Antibody Substitutions at the Surface of Nuclear Transport Factor 2

The starting design is an antibody Fv modelled against nuclear transport factor 2 from Trypanosomatidae, with its CDR-H3 loop lying across the target's helices and strands. Every structure here is a computational prediction, and every outcome comes from assessing the predicted interface, not from measurement.

Target: MSFQEIGTGFIRQYYEFFSKNRTQLAGVYRPTSLMTWVGEQIQGGENIMARFANLSFDEALFKTEDIDCHPSLSGGVLVVVNGEVLLKGESHPLKFNDVFHLAQEGSQWYISNQIFRIVGGGGH

Starting design: VH: QVQLVQSGAEVKKPGSSVKVSCKASGYTFSYYAISWVRQAPGQGLEWIGGIQPYNGKANYNAKFQGRVTITVDKSTTTAYMELSSLRSEDTAVYFCARKNIFLKPHGLDVWGQGTTVTVSS VL: DIQMTQSPSSLSASVGDRVTITCKASQSIKGFLAWYQQKPGKAPKFLIYAASSLESGVPDRFSGSGSGTDFTLTISSLQPEDFATYFCQQNYTDYLTFGQGTKLEIK

Folding the sequences together gives this model.
Amino acid sequence: MSFQEIGTGFIRQYYEFFSKNRTQLAGVYRPTSLMTWVGEQIQGGENIMARFANLSFDEALFKTEDIDCHPSLSGGVLVVVNGEVLLKGESHPLKFNDVFHLAQEGSQWYISNQIFRIVGGGGH
Amino acid sequence: QVQLVQSGAEVKKPGSSVKVSCKASGYTFSYYAISWVRQAPGQGLEWIGGIQPYNGKANYNAKFQGRVTITVDKSTTTAYMELSSLRSEDTAVYFCARKNIFLKPHGLDVWGQGTTVTVSS
Amino acid sequence: DIQMTQSPSSLSASVGDRVTITCKASQSIKGFLAWYQQKPGKAPKFLIYAASSLESGVPDRFSGSGSGTDFTLTISSLQPEDFATYFCQQNYTDYLTFGQGTKLEIK
């Protein structure tokens, strides 16, 4: 029960921050976090945030279509998101899949692993 | 608008208990831990304890362990702090405040207005 | 417990002055430090998180710096509304602790 609440709550806040206040996402990563961004592995929150700063998309609008949450072995939460993202100035959204493993450090949750992919070969 | 609204001032006799409420509105209650902080007259801020609403787990400052109970009611989005065996040195303003459970570096960003508890004979 | 020690405990200054308040942790808290402003009879107001990031609506004359054990809050040009008590607070652990406060008074 609480894994569904944590996973859903995280996703709502994550994409909202990505779109509107991206620098706050530094707080959801750790030096041990590992992200694969469209096939490239990026280790650590500082490097992940640097990649986000280099993206040429401002005001991205995320629409989540599916959010699946499972408990993981070490008391974490596995989250799988399917959805669409519309980039500023584009007329057609891109389909995406985003996978998170949320881990707990004290009372705080963070991303230990993330895999983000554009699905179906969108043109950006 | 995000708000934490606390119950009214209390005057208590030594040895009794007080229970202060903290009603949250304008945000998703389970995404923020609630902390309780007190301030005696002319003194600094003292953390009493906190609670995670989504699972009801509380943690306490060891100074208060055994005298304080922190609880939540998710259906009313309300947190409670009960302090027992009151003494005159428990006279203080009691605040609730929230902390995002996903943004570790973020602090206590919204505070209740405070509840004055006076313990006198 | 991680103890937070502020200095000075009180400070007199004039409008327009630059003021620096320090906060020292008894062990490394990395960058997990917050600053609050409190006026008499009011709840604390959240100013700074992550040692140096300003909360929305906080004037840019406020700044924070530091990492590890030593942190500072600076007000670059004091305004009349800045006379208050300032608290640091670590959130590196779930056992939150505050500095004892620094009272900033008008000279």

Numbering runs sequentially along each chain. Heavy residues 100 to 105 form the centre of the interface, with heavy F102 nestled between a target helix and target W109. Around them, heavy Y54 hydrogen-bonds to target Q104 and W109, heavy K74 and K104 form salt bridges with target E5 and E105 respectively, and light D94 hydrogen-bonds to target S107. Each candidate is made from, and compared with, the parent sequence, meaning the best design so far.

1. Problem: Heavy Q52, in CDR-H2, rests against target S107. If you tried Q52→L, what outcome for binding would you anticipate? Solution: A predicted improvement, and L52 joins the parent sequence. Leucine keeps the same contact, although heavy I101 loses its packing against target W109. A nonpolar side chain may suit a spot where glutamine makes no hydrogen bond to the target.

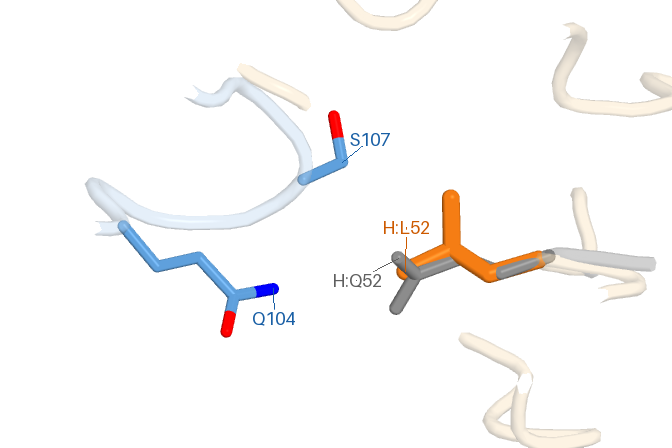
Heavy Q52→L beside target Q104 and S107, with the old side chain gray, the new one orange and target residues blue. Dashes in these pictures mark polar contacts in a single prediction; the text goes by what most predictions agree on, which may be fewer bonds.

2. Problem: Heavy L52 now lies against target S107. Can you predict the effect of L52→F on complex formation? Solution: It is predicted to be strongly disfavoured, so leucine stays. No reliable bound arrangement emerges. The rigid ring is probably too bulky for a space that accepts glutamine or leucine.

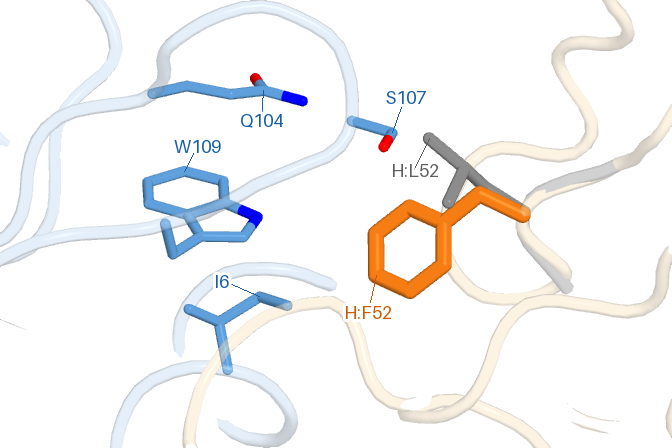
Heavy L52→F laid onto the earlier design's pose, with target I6, Q104, S107 and W109.

3. Problem: Light S53, in CDR-L2, has no consistent contact with the target. In what direction, if any, would S53→Y move binding? Solution: Downward, by prediction, and serine stays. Tyrosine finds no partner either, and the salt bridge from heavy K74 to target E5 disappears. Any link is presumably indirect, since local contacts do not explain it.

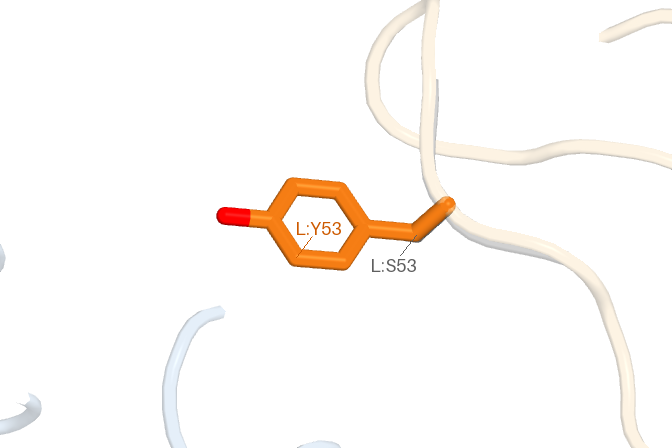
Light S53→Y, with the old binder laid onto the new pose and no target residue near enough to draw.

4. Problem: Heavy L103, in CDR-H3, leans on target F17. What would you anticipate for binding from L103→I? Solution: Essentially no predicted change, so the parent sequence stands. Isoleucine meets the same ring, suggesting that either branched hydrocarbon can cover this patch.

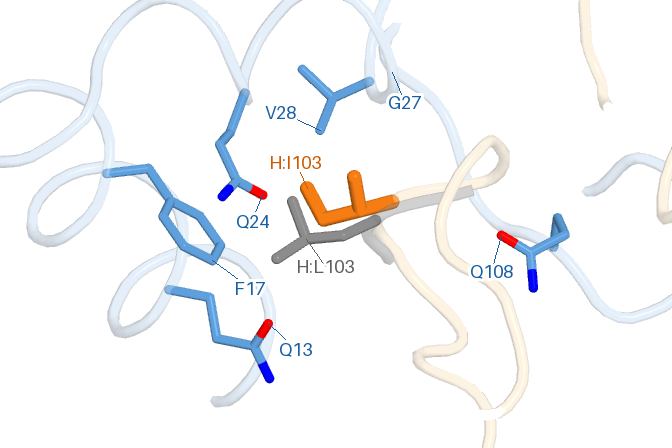
Heavy L103→I with nearby target residues including F17, G27 and V28.

5. Problem: Heavy N100, in CDR-H3, hydrogen-bonds to target Q13 and, through its backbone, to target Q108. How would N100→I affect complex formation? Solution: It is predicted to be heavily disfavoured, and asparagine is kept. The candidate cannot be placed on the target with confidence. Isoleucine's side chain cannot hydrogen-bond, so the loop likely loses a polar anchor.

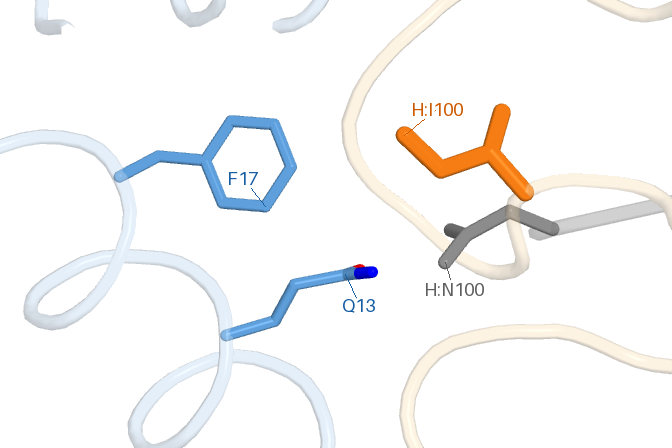
Heavy N100→I beside target Q13 and F17.

6. Problem: Heavy H106, also in CDR-H3, makes no lasting target contact. Which way, if any, would H106→T move binding? Solution: Sharply downward in the prediction, so histidine remains. The model settles on no trustworthy complex. Target contacts do not explain this, but histidine may support the loop's shape.

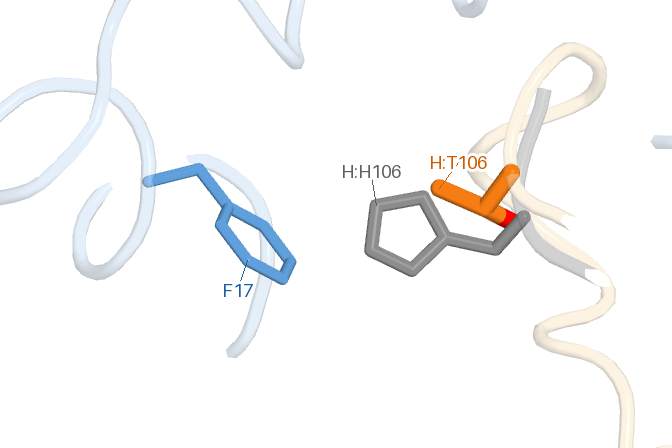
Heavy H106→T with target F17.

7. Problem: Heavy P105, in CDR-H3, sits against target G27. If you tried P105→D, what would you expect for binding? Solution: A computed improvement, and D105 is carried forward. Aspartate only grazes target A26 and G27, while heavy K104 gains packing against target R30 and light Y49 loses its packing against target Q24. Removing proline's backbone constraint may let the neighbouring lysine settle better.

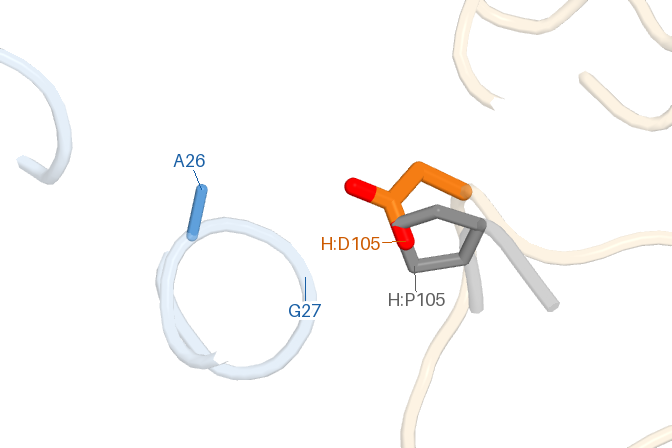
Heavy P105→D beside target A26 and G27.

8. Problem: Light F32, in CDR-L1, has no regular partner on the target. What do you predict F32→Y does to complex formation? Solution: It is predicted to be favoured, and Y32 enters the parent sequence. Tyrosine brushes target R30. Its hydroxyl may offer that charged residue a more polar neighbour, though so faint a contact is thin evidence.

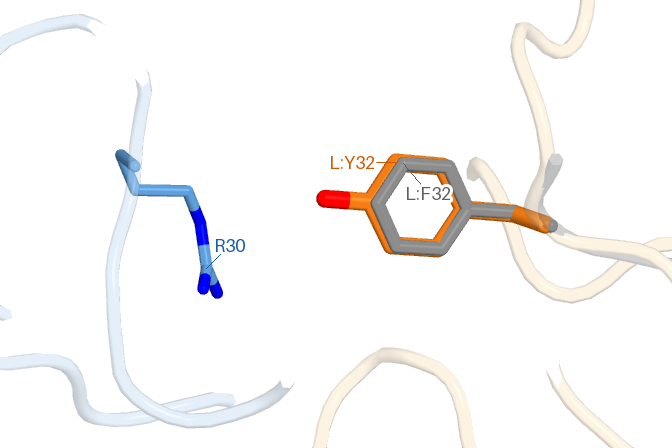
Light F32→Y beside target R30.

9. Problem: Heavy F102, in CDR-H3, nestles among target I6, G9, F10, Q13 and W109. In what direction, if any, would F102→L move binding? Solution: Steeply downward, as modelled, so phenylalanine stays. No convincing bound structure results. Leucine probably lacks the broad, flat surface needed to fill this pocket.

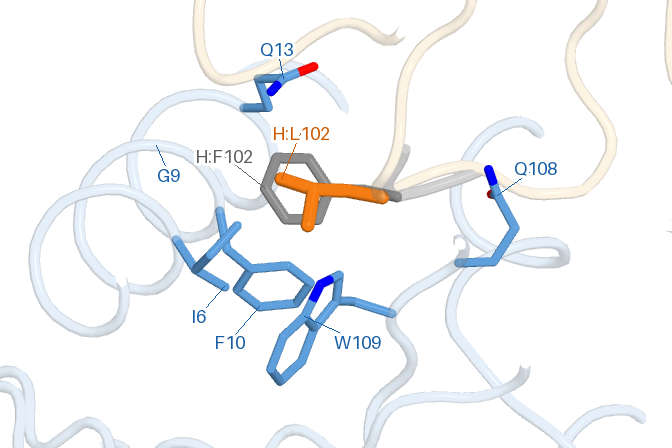
Heavy F102→L among target I6, G9, F10, Q13, Q108 and W109.

10. Problem: Heavy Y31, in CDR-H1, lies over target G9. What binding outcome would you anticipate from Y31→S? Solution: A predicted improvement, and S31 is retained. Serine just skims target G9 and Q13, and heavy S30 loses its hydrogen bond to target E5. These contacts do not account for the gain, but a small residue may fit more easily against the helix.

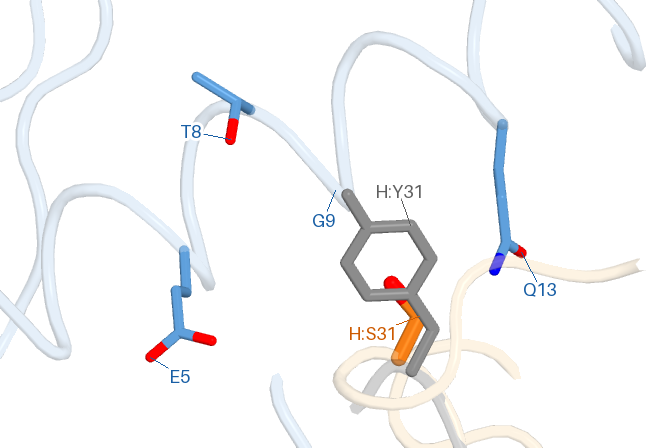
Heavy Y31→S with target E5, T8, G9 and Q13.

11. Problem: In the current parent sequence, heavy I101 of CDR-H3 presses against target W109, and their backbones share a hydrogen bond. How would complex formation respond to I101→N? Solution: It is predicted to be strongly disfavoured, so isoleucine stays. Those contacts survive, but heavy T28 loses a hydrogen bond to target R12, and heavy L103 and K104 lose packing against target G27 and R30 respectively. A branched, nonpolar residue here may help seat the whole loop.

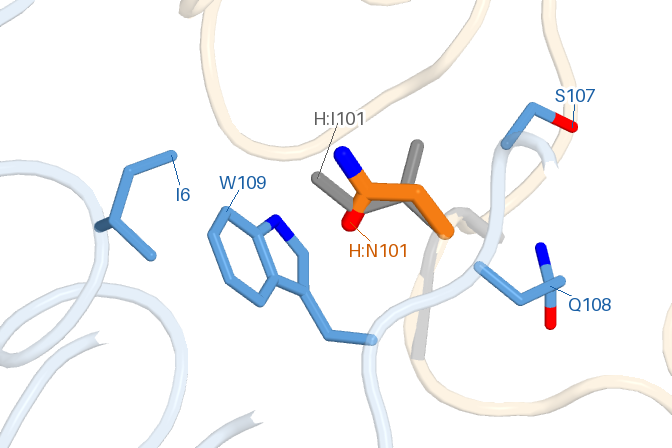
Heavy I101→N with target I6, S107, Q108 and W109.

12. Problem: Heavy S30, in CDR-H1, rests against target E5. Would S30→N move binding up, down or neither? Solution: Predicted binding stays put, as does the parent sequence. Asparagine hydrogen-bonds to target E5, but that bond may do little more than replace one with water.

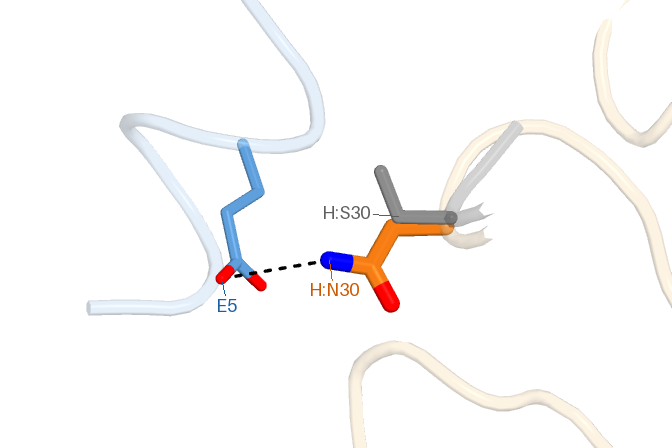
Heavy S30→N beside target E5.

13. Problem: Heavy F102 now contacts target I6, G9, F10 and W109. If you tried F102→Y, what would you anticipate? Solution: Essentially no change in computed binding, and phenylalanine is kept. Tyrosine preserves the packing, extends it to target Q13 and hydrogen-bonds to the backbone of target I6 and F10. The ring seems to be what matters, with the new bonds perhaps just repaying the cost of burying a hydroxyl.

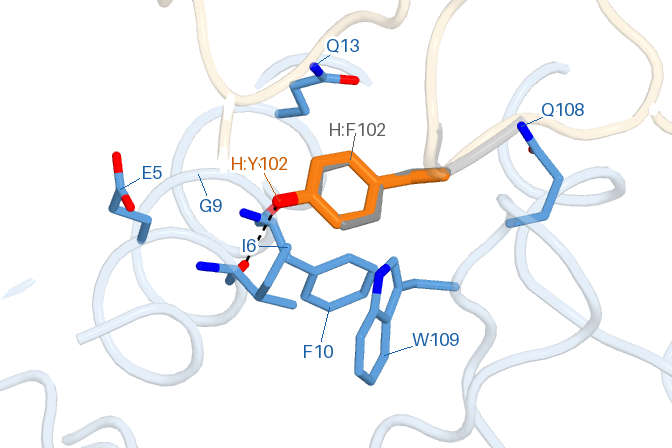
Heavy F102→Y among target residues including I6, G9, F10, Q13 and W109.

14. Problem: Heavy Y32, in CDR-H1, makes glancing contact with target Q13. Can you predict how Y32→S affects complex formation? Solution: It is predicted to be disfavoured, so tyrosine remains. Serine holds no target contact, though heavy S30 regains its hydrogen bond to target E5 and heavy L103 reaches target V28. The ring may brace the neighbouring loops in a way those gains cannot replace.

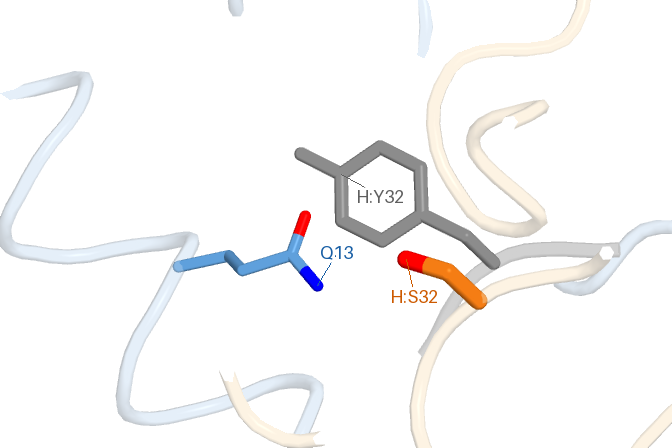
Heavy Y32→S beside target Q13.

15. Problem: Light Y49, in the framework, now only brushes target Q24. Where, if anywhere, would Y49→P take binding? Solution: Modelled binding stays about level, and the substitution is not adopted. Proline does not engage the target, while heavy H106 gains a hydrogen bond to target Q24, possibly offsetting a small loss.

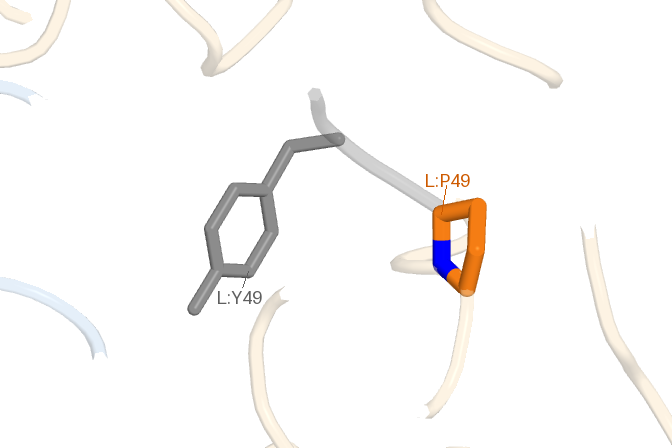
Light Y49→P, with the old binder laid onto the new pose and no target residue within drawing range.

16. Problem: Heavy N55, in CDR-H2, lightly touches target S2. What would you expect for binding from N55→L? Solution: A large predicted decline, so asparagine stays. Leucine grazes target S2 and W109. Next door, heavy Y54 gains contact with target E5 but loses its packing against target S2 and I6 and its hydrogen bond to target Q104. Asparagine probably supports a turn that aims that tyrosine.

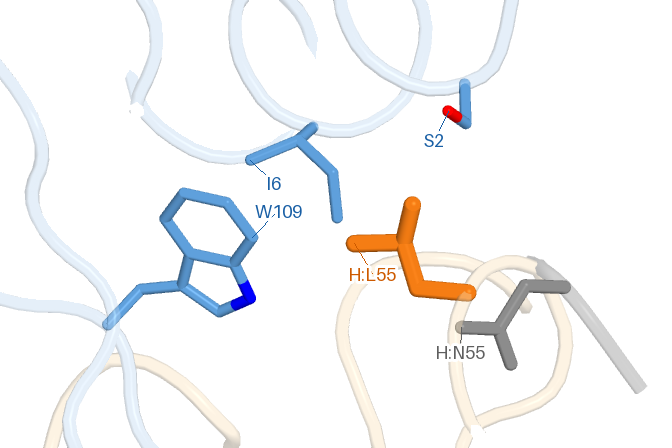
Heavy N55→L with target S2, I6 and W109.

17. Problem: Heavy F102 sits among target I6, G9, F10 and W109. With heavy S31 now in the parent sequence, how would F102→L affect complex formation? Solution: It is again predicted to be strongly disfavoured, and phenylalanine stays. Leucine reaches target F10 and W109 but not I6 or G9, supporting the idea that it takes an aromatic ring to span the pocket.

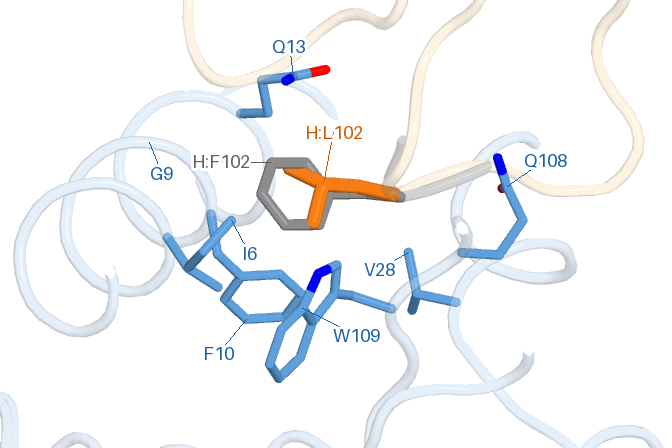
Heavy F102→L among target residues including I6, G9, F10 and W109.

The best design overall carries heavy Y31→S, Q52→L and P105→D together with light F32→Y, and its predicted binding ranks far above that of the starting design.

Final design: VH: QVQLVQSGAEVKKPGSSVKVSCKASGYTFSSYAISWVRQAPGQGLEWIGGILPYNGKANYNAKFQGRVTITVDKSTTTAYMELSSLRSEDTAVYFCARKNIFLKDHGLDVWGQGTTVTVSS VL: DIQMTQSPSSLSASVGDRVTITCKASQSIKGYLAWYQQKPGKAPKFLIYAASSLESGVPDRFSGSGSGTDFTLTISSLQPEDFATYFCQQNYTDYLTFGQGTKLEIK

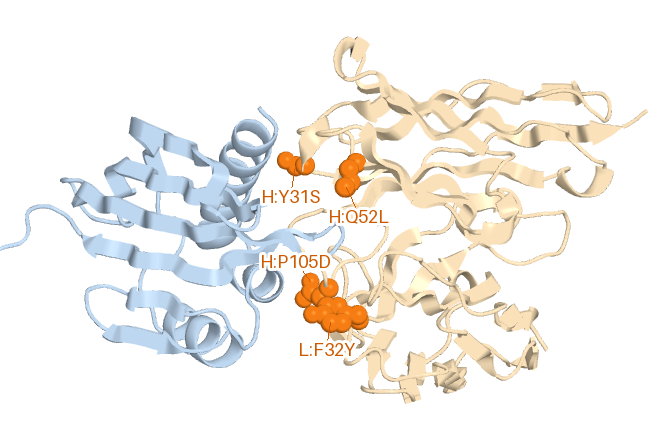
The whole final complex, with the target pale blue, the binder pale orange and side chains that differ from the start as orange spheres.

What does this target want from a binder? The predictions favour a CDR-H3 with an aromatic ring, phenylalanine or tyrosine, at heavy 102 to fill the pocket lined by target I6, G9, F10 and W109. Around it, they favour asparagine at heavy 100 to hydrogen-bond with target Q13, isoleucine at heavy 101 against target W109, and leucine or isoleucine at heavy 103 against target F17. The confidently modelled final interface also pairs heavy K74 and K104 with target E5 and E105, heavy Y54 with target Q104 and W109, heavy T28 with target R12, and light D94 with target S107, though no candidate tests alternatives there.

At the edges, the predictions favour a small serine at heavy 31, a medium-sized nonpolar leucine at heavy 52, aspartate at heavy 105 and tyrosine at light 32. They disfavour phenylalanine at heavy 52, leucine at heavy 102, tyrosine at light 53, and the tested switches of polarity at heavy 100 and 101. They also favour keeping heavy Y32, N55 and H106, which hardly meet the target but may hold in place the residues that do.